# Mutating a minibinder against L-dopachrome isomerase

Our target was L-dopachrome isomerase from Cyanidiaceae.

Target sequence: MPAFTIKCNVELSKEKATALCKEASKVMADILGKPESFVTVTYEVPLAMTWDGNEEPAAVCMLLSLGTSSPEHNVKVSAKVAELLRKHCGVQPSRYYVEFVDPPRSDLGWNGRTFA

Starting binder: NNQLSPEELAELKEKVAADEKWYERQKVILAEAKTYTPEEFAKQEKSLAEQESYIRQFNARSAQGSSDRAFFYEAHSKLVAAMMEFEIIYEAHQ

Modelled complex:
């Protein structure tokens, strides 16, 4: 069930963005203890993004996951996100946020139904 | 293009092999389960039977030398859906 979204003001080629998504997919599956077959990752470049009022590399991320949000998991994910963003996008560790979202099961849909 | 390249097929075979390891884990989970209602247990059995069936279909068609894109992606998609159905009930008991 993990869905990981990366919004980053660094424009990557389709090939480089795909490589980041594939690496992130394996990282999330490993940390969350889920099959990679359940993982989706998106990379998007917003029309504009600033951090500290400037356009230097920055990112805002979200991990949507049912039942696997814990302080321990979140710390590990944040550390790996920092590594991924620096490696692939040149984003400094002080210039990203990652939000962790663990919704009620009735608020996540899949396959024509909810997870309720 | 209706044919997988050798690289695409090899990659998909690796994904199915990884999913089969999760299928084996789910079999152990069901064998040890103590909190399912009879209806939930029947759904878990059905989900595992579907996983086994799609793994078997995938492997059999691969052994025939096929590279049919539609068949292999559909079989893998069905396998993952059955894995997800099992996980939904499993997670509700955690």
């Amino acid at each position: 069930m993990p869905a990981f979204t990366i919004k980053c003001n660094v424009e990557l080629s389709k090939e480089k963005a795909t490589a980041l998504c594939k690496e992130a997919s394996k990282v999330m599956a490993d940390i969350l203890g889920k099959p990679e077959s359940f993982v989706t990752v998106t990379y998007e470049v917003p029309l504009a993004m600033t951090w500290d009022g400037n356009e230097e590399p920055a990112a805002v991320c979200m991990l949507l996951s049912l039942g696997t949000s814990s302080p321990e998991h979140n710390v590990k994910v944040s550390a790996k996100v920092a590594e991924l963003l620096r490696k692939h996008c040149g984003v400094q560790p002080s210039r990203y946020y990652v939000e962790f979202v663990d919704p009620p099961r009735s608020d996540l849909g899949w396959n024509g139904r909810t997870f309720a | 293009n209706n044919q997988l390249s050798p690289e695409e097929l090899a990659e998909l075979k690796e994904k199915v092999a990884a999913d089969e390891k999760w299928y084996e884990r789910q079999k152990v989970i069901l064998a040890e389960a103590k909190t399912y209602t009879p209806e939930e247990f029947a759904k878990q059995e059905k989900s595992l039977a579907e996983q086994e069936s799609y793994i078997r279909q995938f492997n059999a068609r691969s052994a025939q030398g096929s590279s049919d894109r539609a068949f292999f992606y559909e079989a893998h998609s069905k396998l993952v859906a059955a894995m997800m159905e099992f996980e939904i009930i499993y997670e509700a008991h955690q």

Every structure here was computed, and every verdict on binding came from a predicted score for the interface, with nothing measured.

## E91Q

We began on the binder's third helix, where E91 formed a salt bridge with the target's K34. With E91Q, the score was essentially unchanged. The glutamine lay against target M1, and binder I88 lost its backbone hydrogen bond to target R105. Apparently the salt bridge was dispensable, or the new packing made up for it.

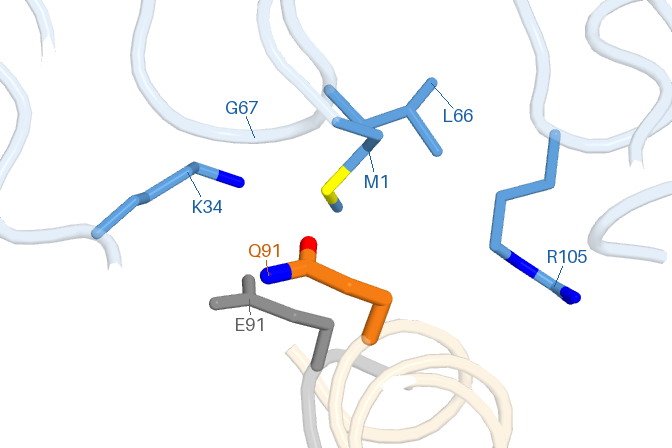
E91Q, with the old side chain in gray, the new one in orange, and target residues including M1, K34 and R105 in blue. Here and below, any dashes link polar atoms that lie close in one sampled model; the text follows the consensus of the predictions, so the two can differ.

## D19I + E91K

This variant changed E91, the partner of target K34, along with D19 on the first helix, which hydrogen-bonded to target S37. The predicted loss was large. Isoleucine only grazed S37, and lysine put a positive charge near the positive K34. Either the missing bond or the repulsion could have been responsible.

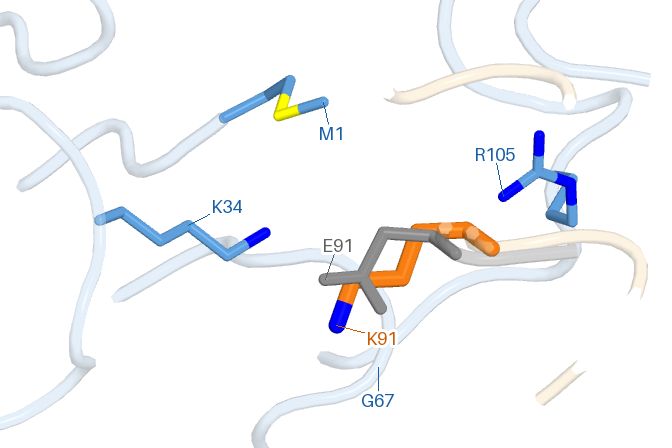
E91K near target M1, K34 and R105.

## D19F + E87M

Here D19, the partner of target S37, changed together with E87, which rested on target M1 and F38 and paired with K34. The variant came out far behind in the prediction. Phenylalanine sat against S37, while methionine kept only F38. Nonpolar contact seemed a poor substitute for at least one of the polar interactions.

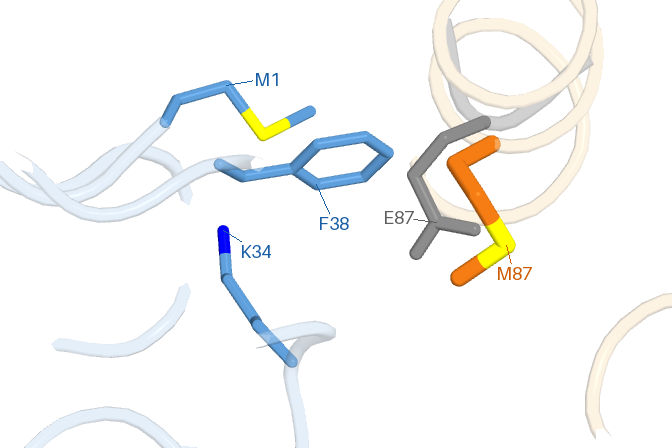
E87M beside target M1, K34 and F38.

## E91L

What about trading E91 and its salt bridge to target K34 for leucine? That gave a better predicted binder, which replaced the starting design as the reference. L91 reached target L66 and F115, although binder I88 again lost its backbone bond to target R105. Those hydrophobic neighbors probably suited leucine better than glutamate or glutamine.

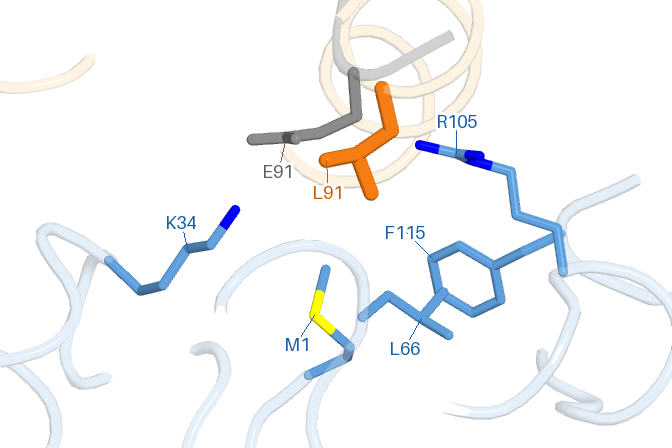
E91L among target K34, L66, R105 and F115.

## V80A

Binder V80 nestled against target S37 and F38. Shortened to alanine, it left the design inferior by the score. Alanine hardly reached either residue, suggesting that valine's extra carbons had filled useful space.

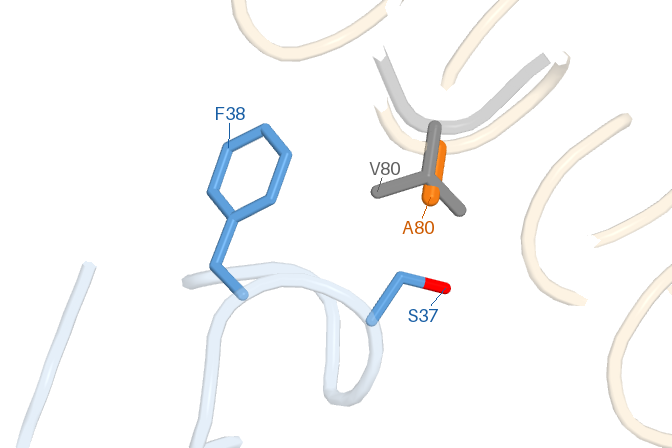
V80A opposite target S37 and F38.

## M83S + E87L

Binder M83 covered target P35 and F38, and a helical turn away, E87 met target M1, F38 and K34. Mutating both brought a large predicted loss. The binder could not be placed reliably, so we had no new contacts to inspect. Lost bulk at 83 and lost charge at 87 were both plausible causes.

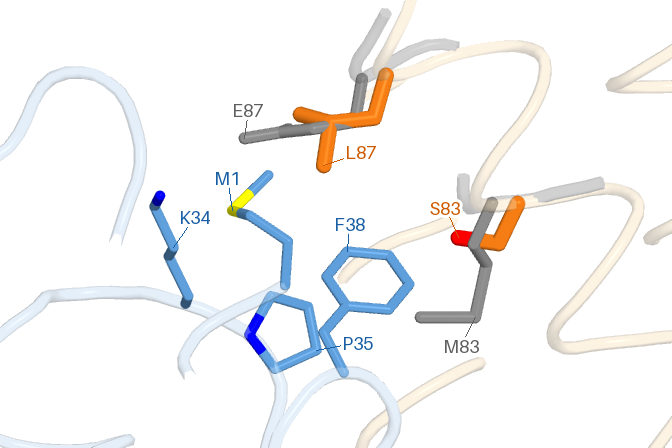
M83S + E87L with target M1, K34, P35 and F38.

## R25N + E87K

Binder R25 had no consistent contact with the target, whereas E87 held its salt bridge to target K34. This variant was a much poorer predicted binder. N25 found no steady partner either, and K87 still touched target M1 and F38 but could not pair with K34. The charge reversal was the likelier cause, though it was not tested alone.

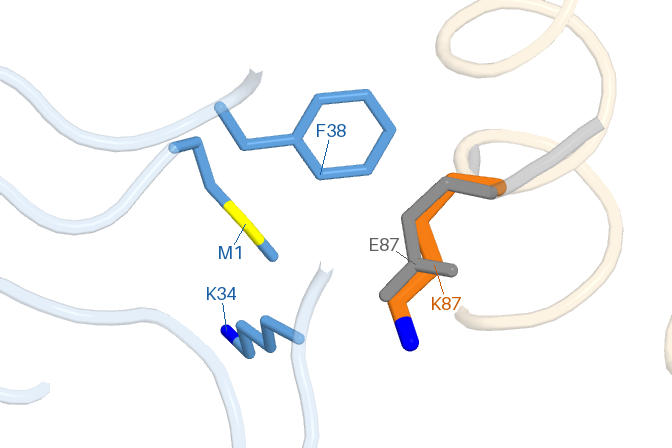
E87K next to target M1, K34 and F38.

## W22M + M84F

On the first helix, W22 lay across target G33, K34 and P35; on the third, M84 sat among target F38, W110 and F115. The double mutation was far inferior by the score. M22 retained only P35, while F84 kept its neighbors and added target M1. Perhaps position 22 needed its ring, or position 84 had trouble housing one.

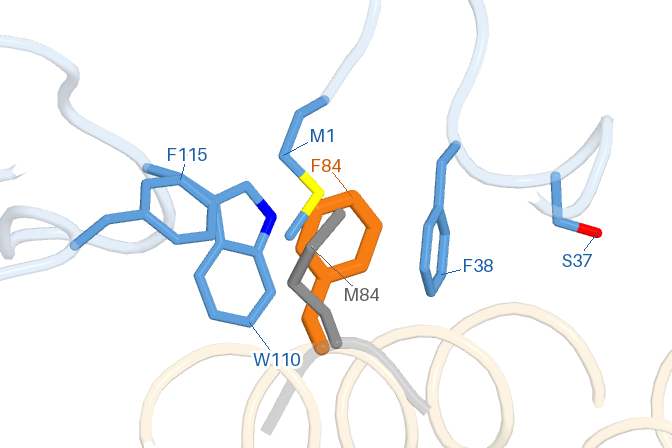
M84F among target M1, F38, W110 and F115.

## V80F

We returned to V80, against target S37 and F38, this time with phenylalanine. A large predicted loss followed. The ring reached target W110, but binder A81 and E85 lost their packing against that tryptophan, which suggested crowding. Taken with alanine, this pointed to a space of about valine's size.

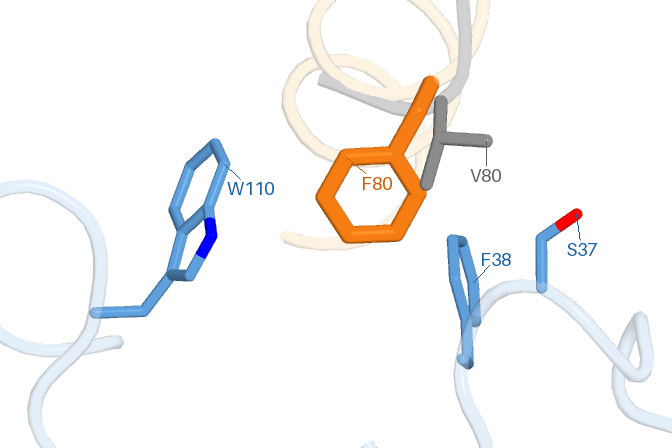
V80F beside target S37, F38 and W110.

## K15L

Binder K15, on the first helix, had no regular partner on the target. Leucine there came out about level in the prediction, and the reference stayed. Yet L15 leaned on target E36, binder E11 paired with target K22, and binder H76 hydrogen-bonded to target S37. These added contacts did not explain the flat result.

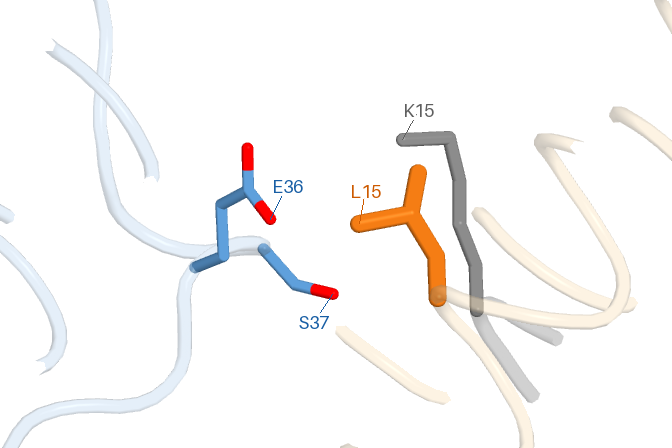
K15L near target E36 and S37.

## E85G + E87K

Binder E85 lay against target W110 and paired with R113, much as E87 lay against target M1 and F38 and paired with K34. Replacing both glutamates put the variant far behind in the prediction, and its position on the target was uncertain. Neither replacement could pair with a positive charge, and glycine may also have loosened the helix.

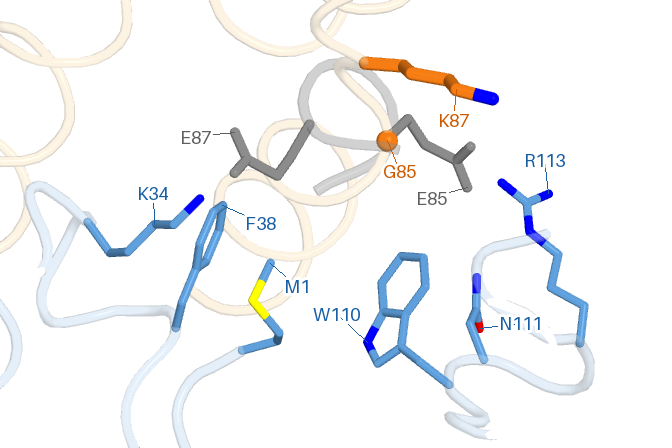
E85G + E87K laid onto the earlier design's pose, with target K34, F38, W110 and R113.

## K15L + W22Y

K15, which lacked a steady contact, again became leucine, while W22, over target G33, K34 and P35, became tyrosine. The pair was superior by the score and joined E91L in the reference.

Y22 settled on target P35 and F38. The contacts seen with K15L alone returned, and binder E14 gained a salt bridge to target K26. Since K15L alone had been neutral, tyrosine seemed to make the difference, possibly by seating the first helix better, though it may have needed the leucine.

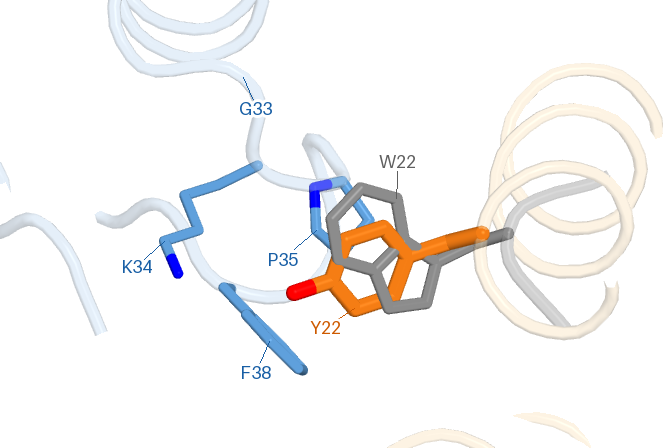
W22Y against target G33, K34, P35 and F38.

## E87D + I88K

This variant shortened E87, the partner of target M1, F38 and K34, and put a charge in place of I88, which touched target W110 and F115. It was a far poorer predicted binder, with no dependable model of the complex. Aspartate may have lacked the reach, or lysine may have been unwelcome on that aromatic surface.

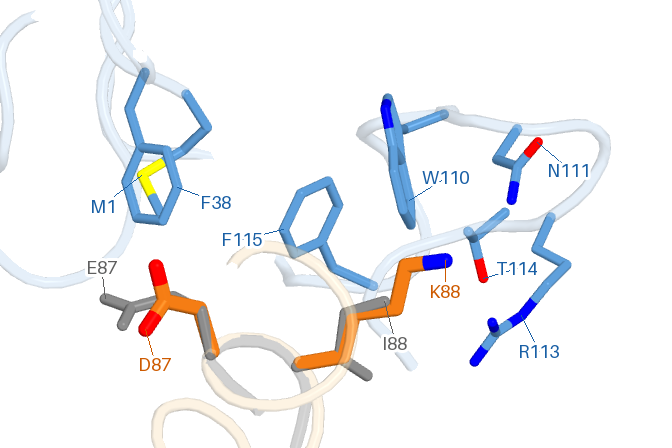
E87D + I88K superimposed on the earlier design's pose, with target M1, F38, W110 and F115.

## E87L + A92F

E87, bridged to target K34, now changed alongside A92, which just brushed target R105. The result was a large predicted loss. L87 kept target M1 and F38 but lost the salt bridge, F92 still scarcely met R105, and binder L91 exchanged target L66 for R105. The missing charge was again a suspect, but so was that shift.

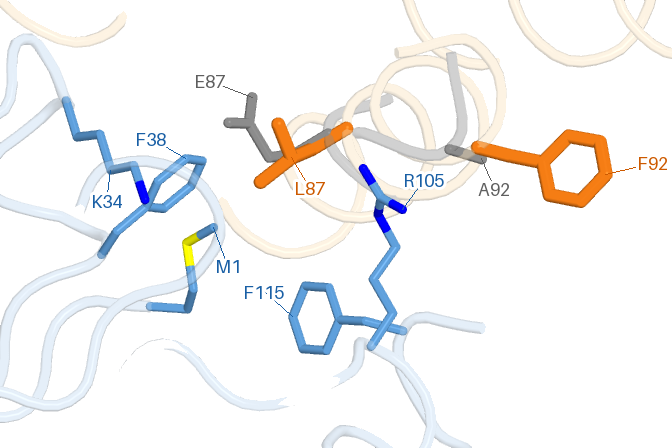
E87L + A92F with target M1, K34, F38 and R105.

## E14D + A18G

Back on the first helix, E14 paired with target K26, and A18 made no lasting contact. Trimming both gave a predicted gain, and both mutations entered the reference. D14 kept the salt bridge but sat near the like charge of target E36, while G18 remained without a partner. The contacts offered no clear reason for the gain.

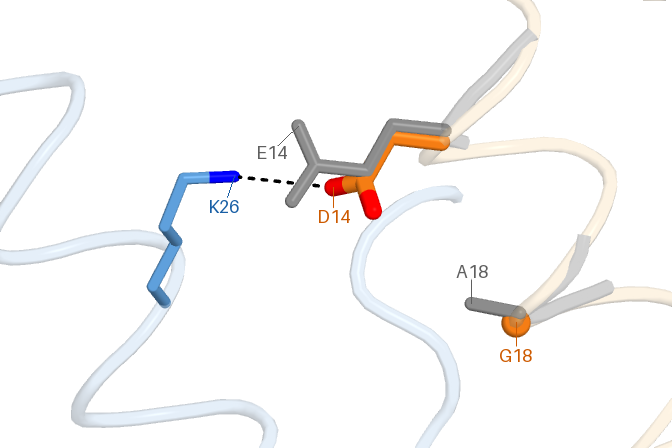
E14D + A18G with target K26.

## L15F + M84V

Binder L15 rested on target E36, and M84 on target F38, W110 and F115. Enlarging one and shrinking the other made no appreciable difference to the score, so neither mutation was kept. F15 added target S37, and V84 held its neighbors while adding target M1. Both sites seemed to tolerate these hydrophobic swaps, unless opposing effects cancelled.

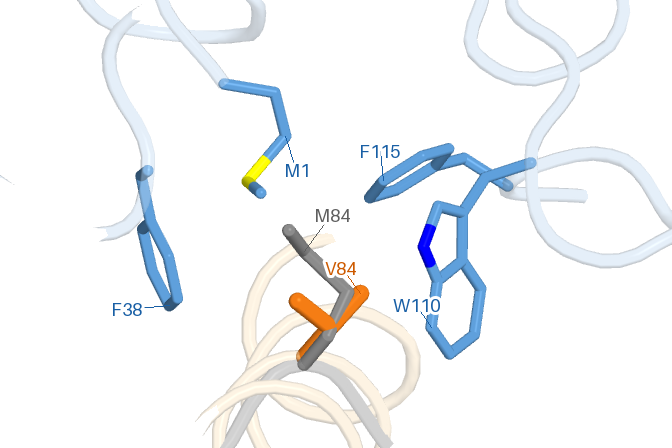
M84V among target M1, F38, W110 and F115.

## E14D + K15L + A18G + W22Y + E91L

The best design carried these five mutations. It came out far ahead of the start in the prediction, with a confidently modelled interface.

Final binder: NNQLSPEELAELKDLVAGDEKYYERQKVILAEAKTYTPEEFAKQEKSLAEQESYIRQFNARSAQGSSDRAFFYEAHSKLVAAMMEFEIIYLAHQ

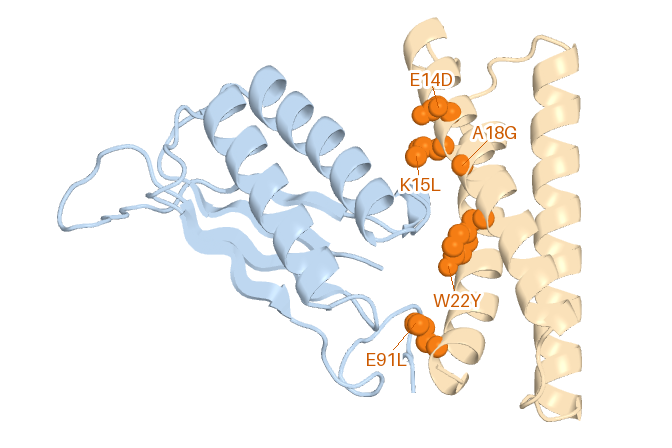
The whole final complex, with the target pale blue, the binder pale orange, and side chains that differ from the start as orange spheres.

So what did this target want? The predictions favored a hydrophobic face on the binder's third helix: V80, M83, M84, I88 and L91, spread over target P35, F38, W110, F115 and L66. Valine fitted best at 80 and leucine at 91. Flanking them, binder E85 and E87 paired with target R113 and K34.

On the first helix, the predictions favored tyrosine at 22 alongside leucine at 15, with acidic residues at 11 and 14 facing target K22 and K26. Binder D19, joined by H76 from the third helix, hydrogen-bonded to target S37.

The clearest things to avoid were alanine and especially phenylalanine at binder position 80. Every variant that replaced D19 or E87 also suffered a large predicted loss, as did those with lysine at 88 or 91. Those mutations always came with a second one, so their individual costs remained uncertain, but the predictions favored keeping both acids and keeping positive charge off the hydrophobic face.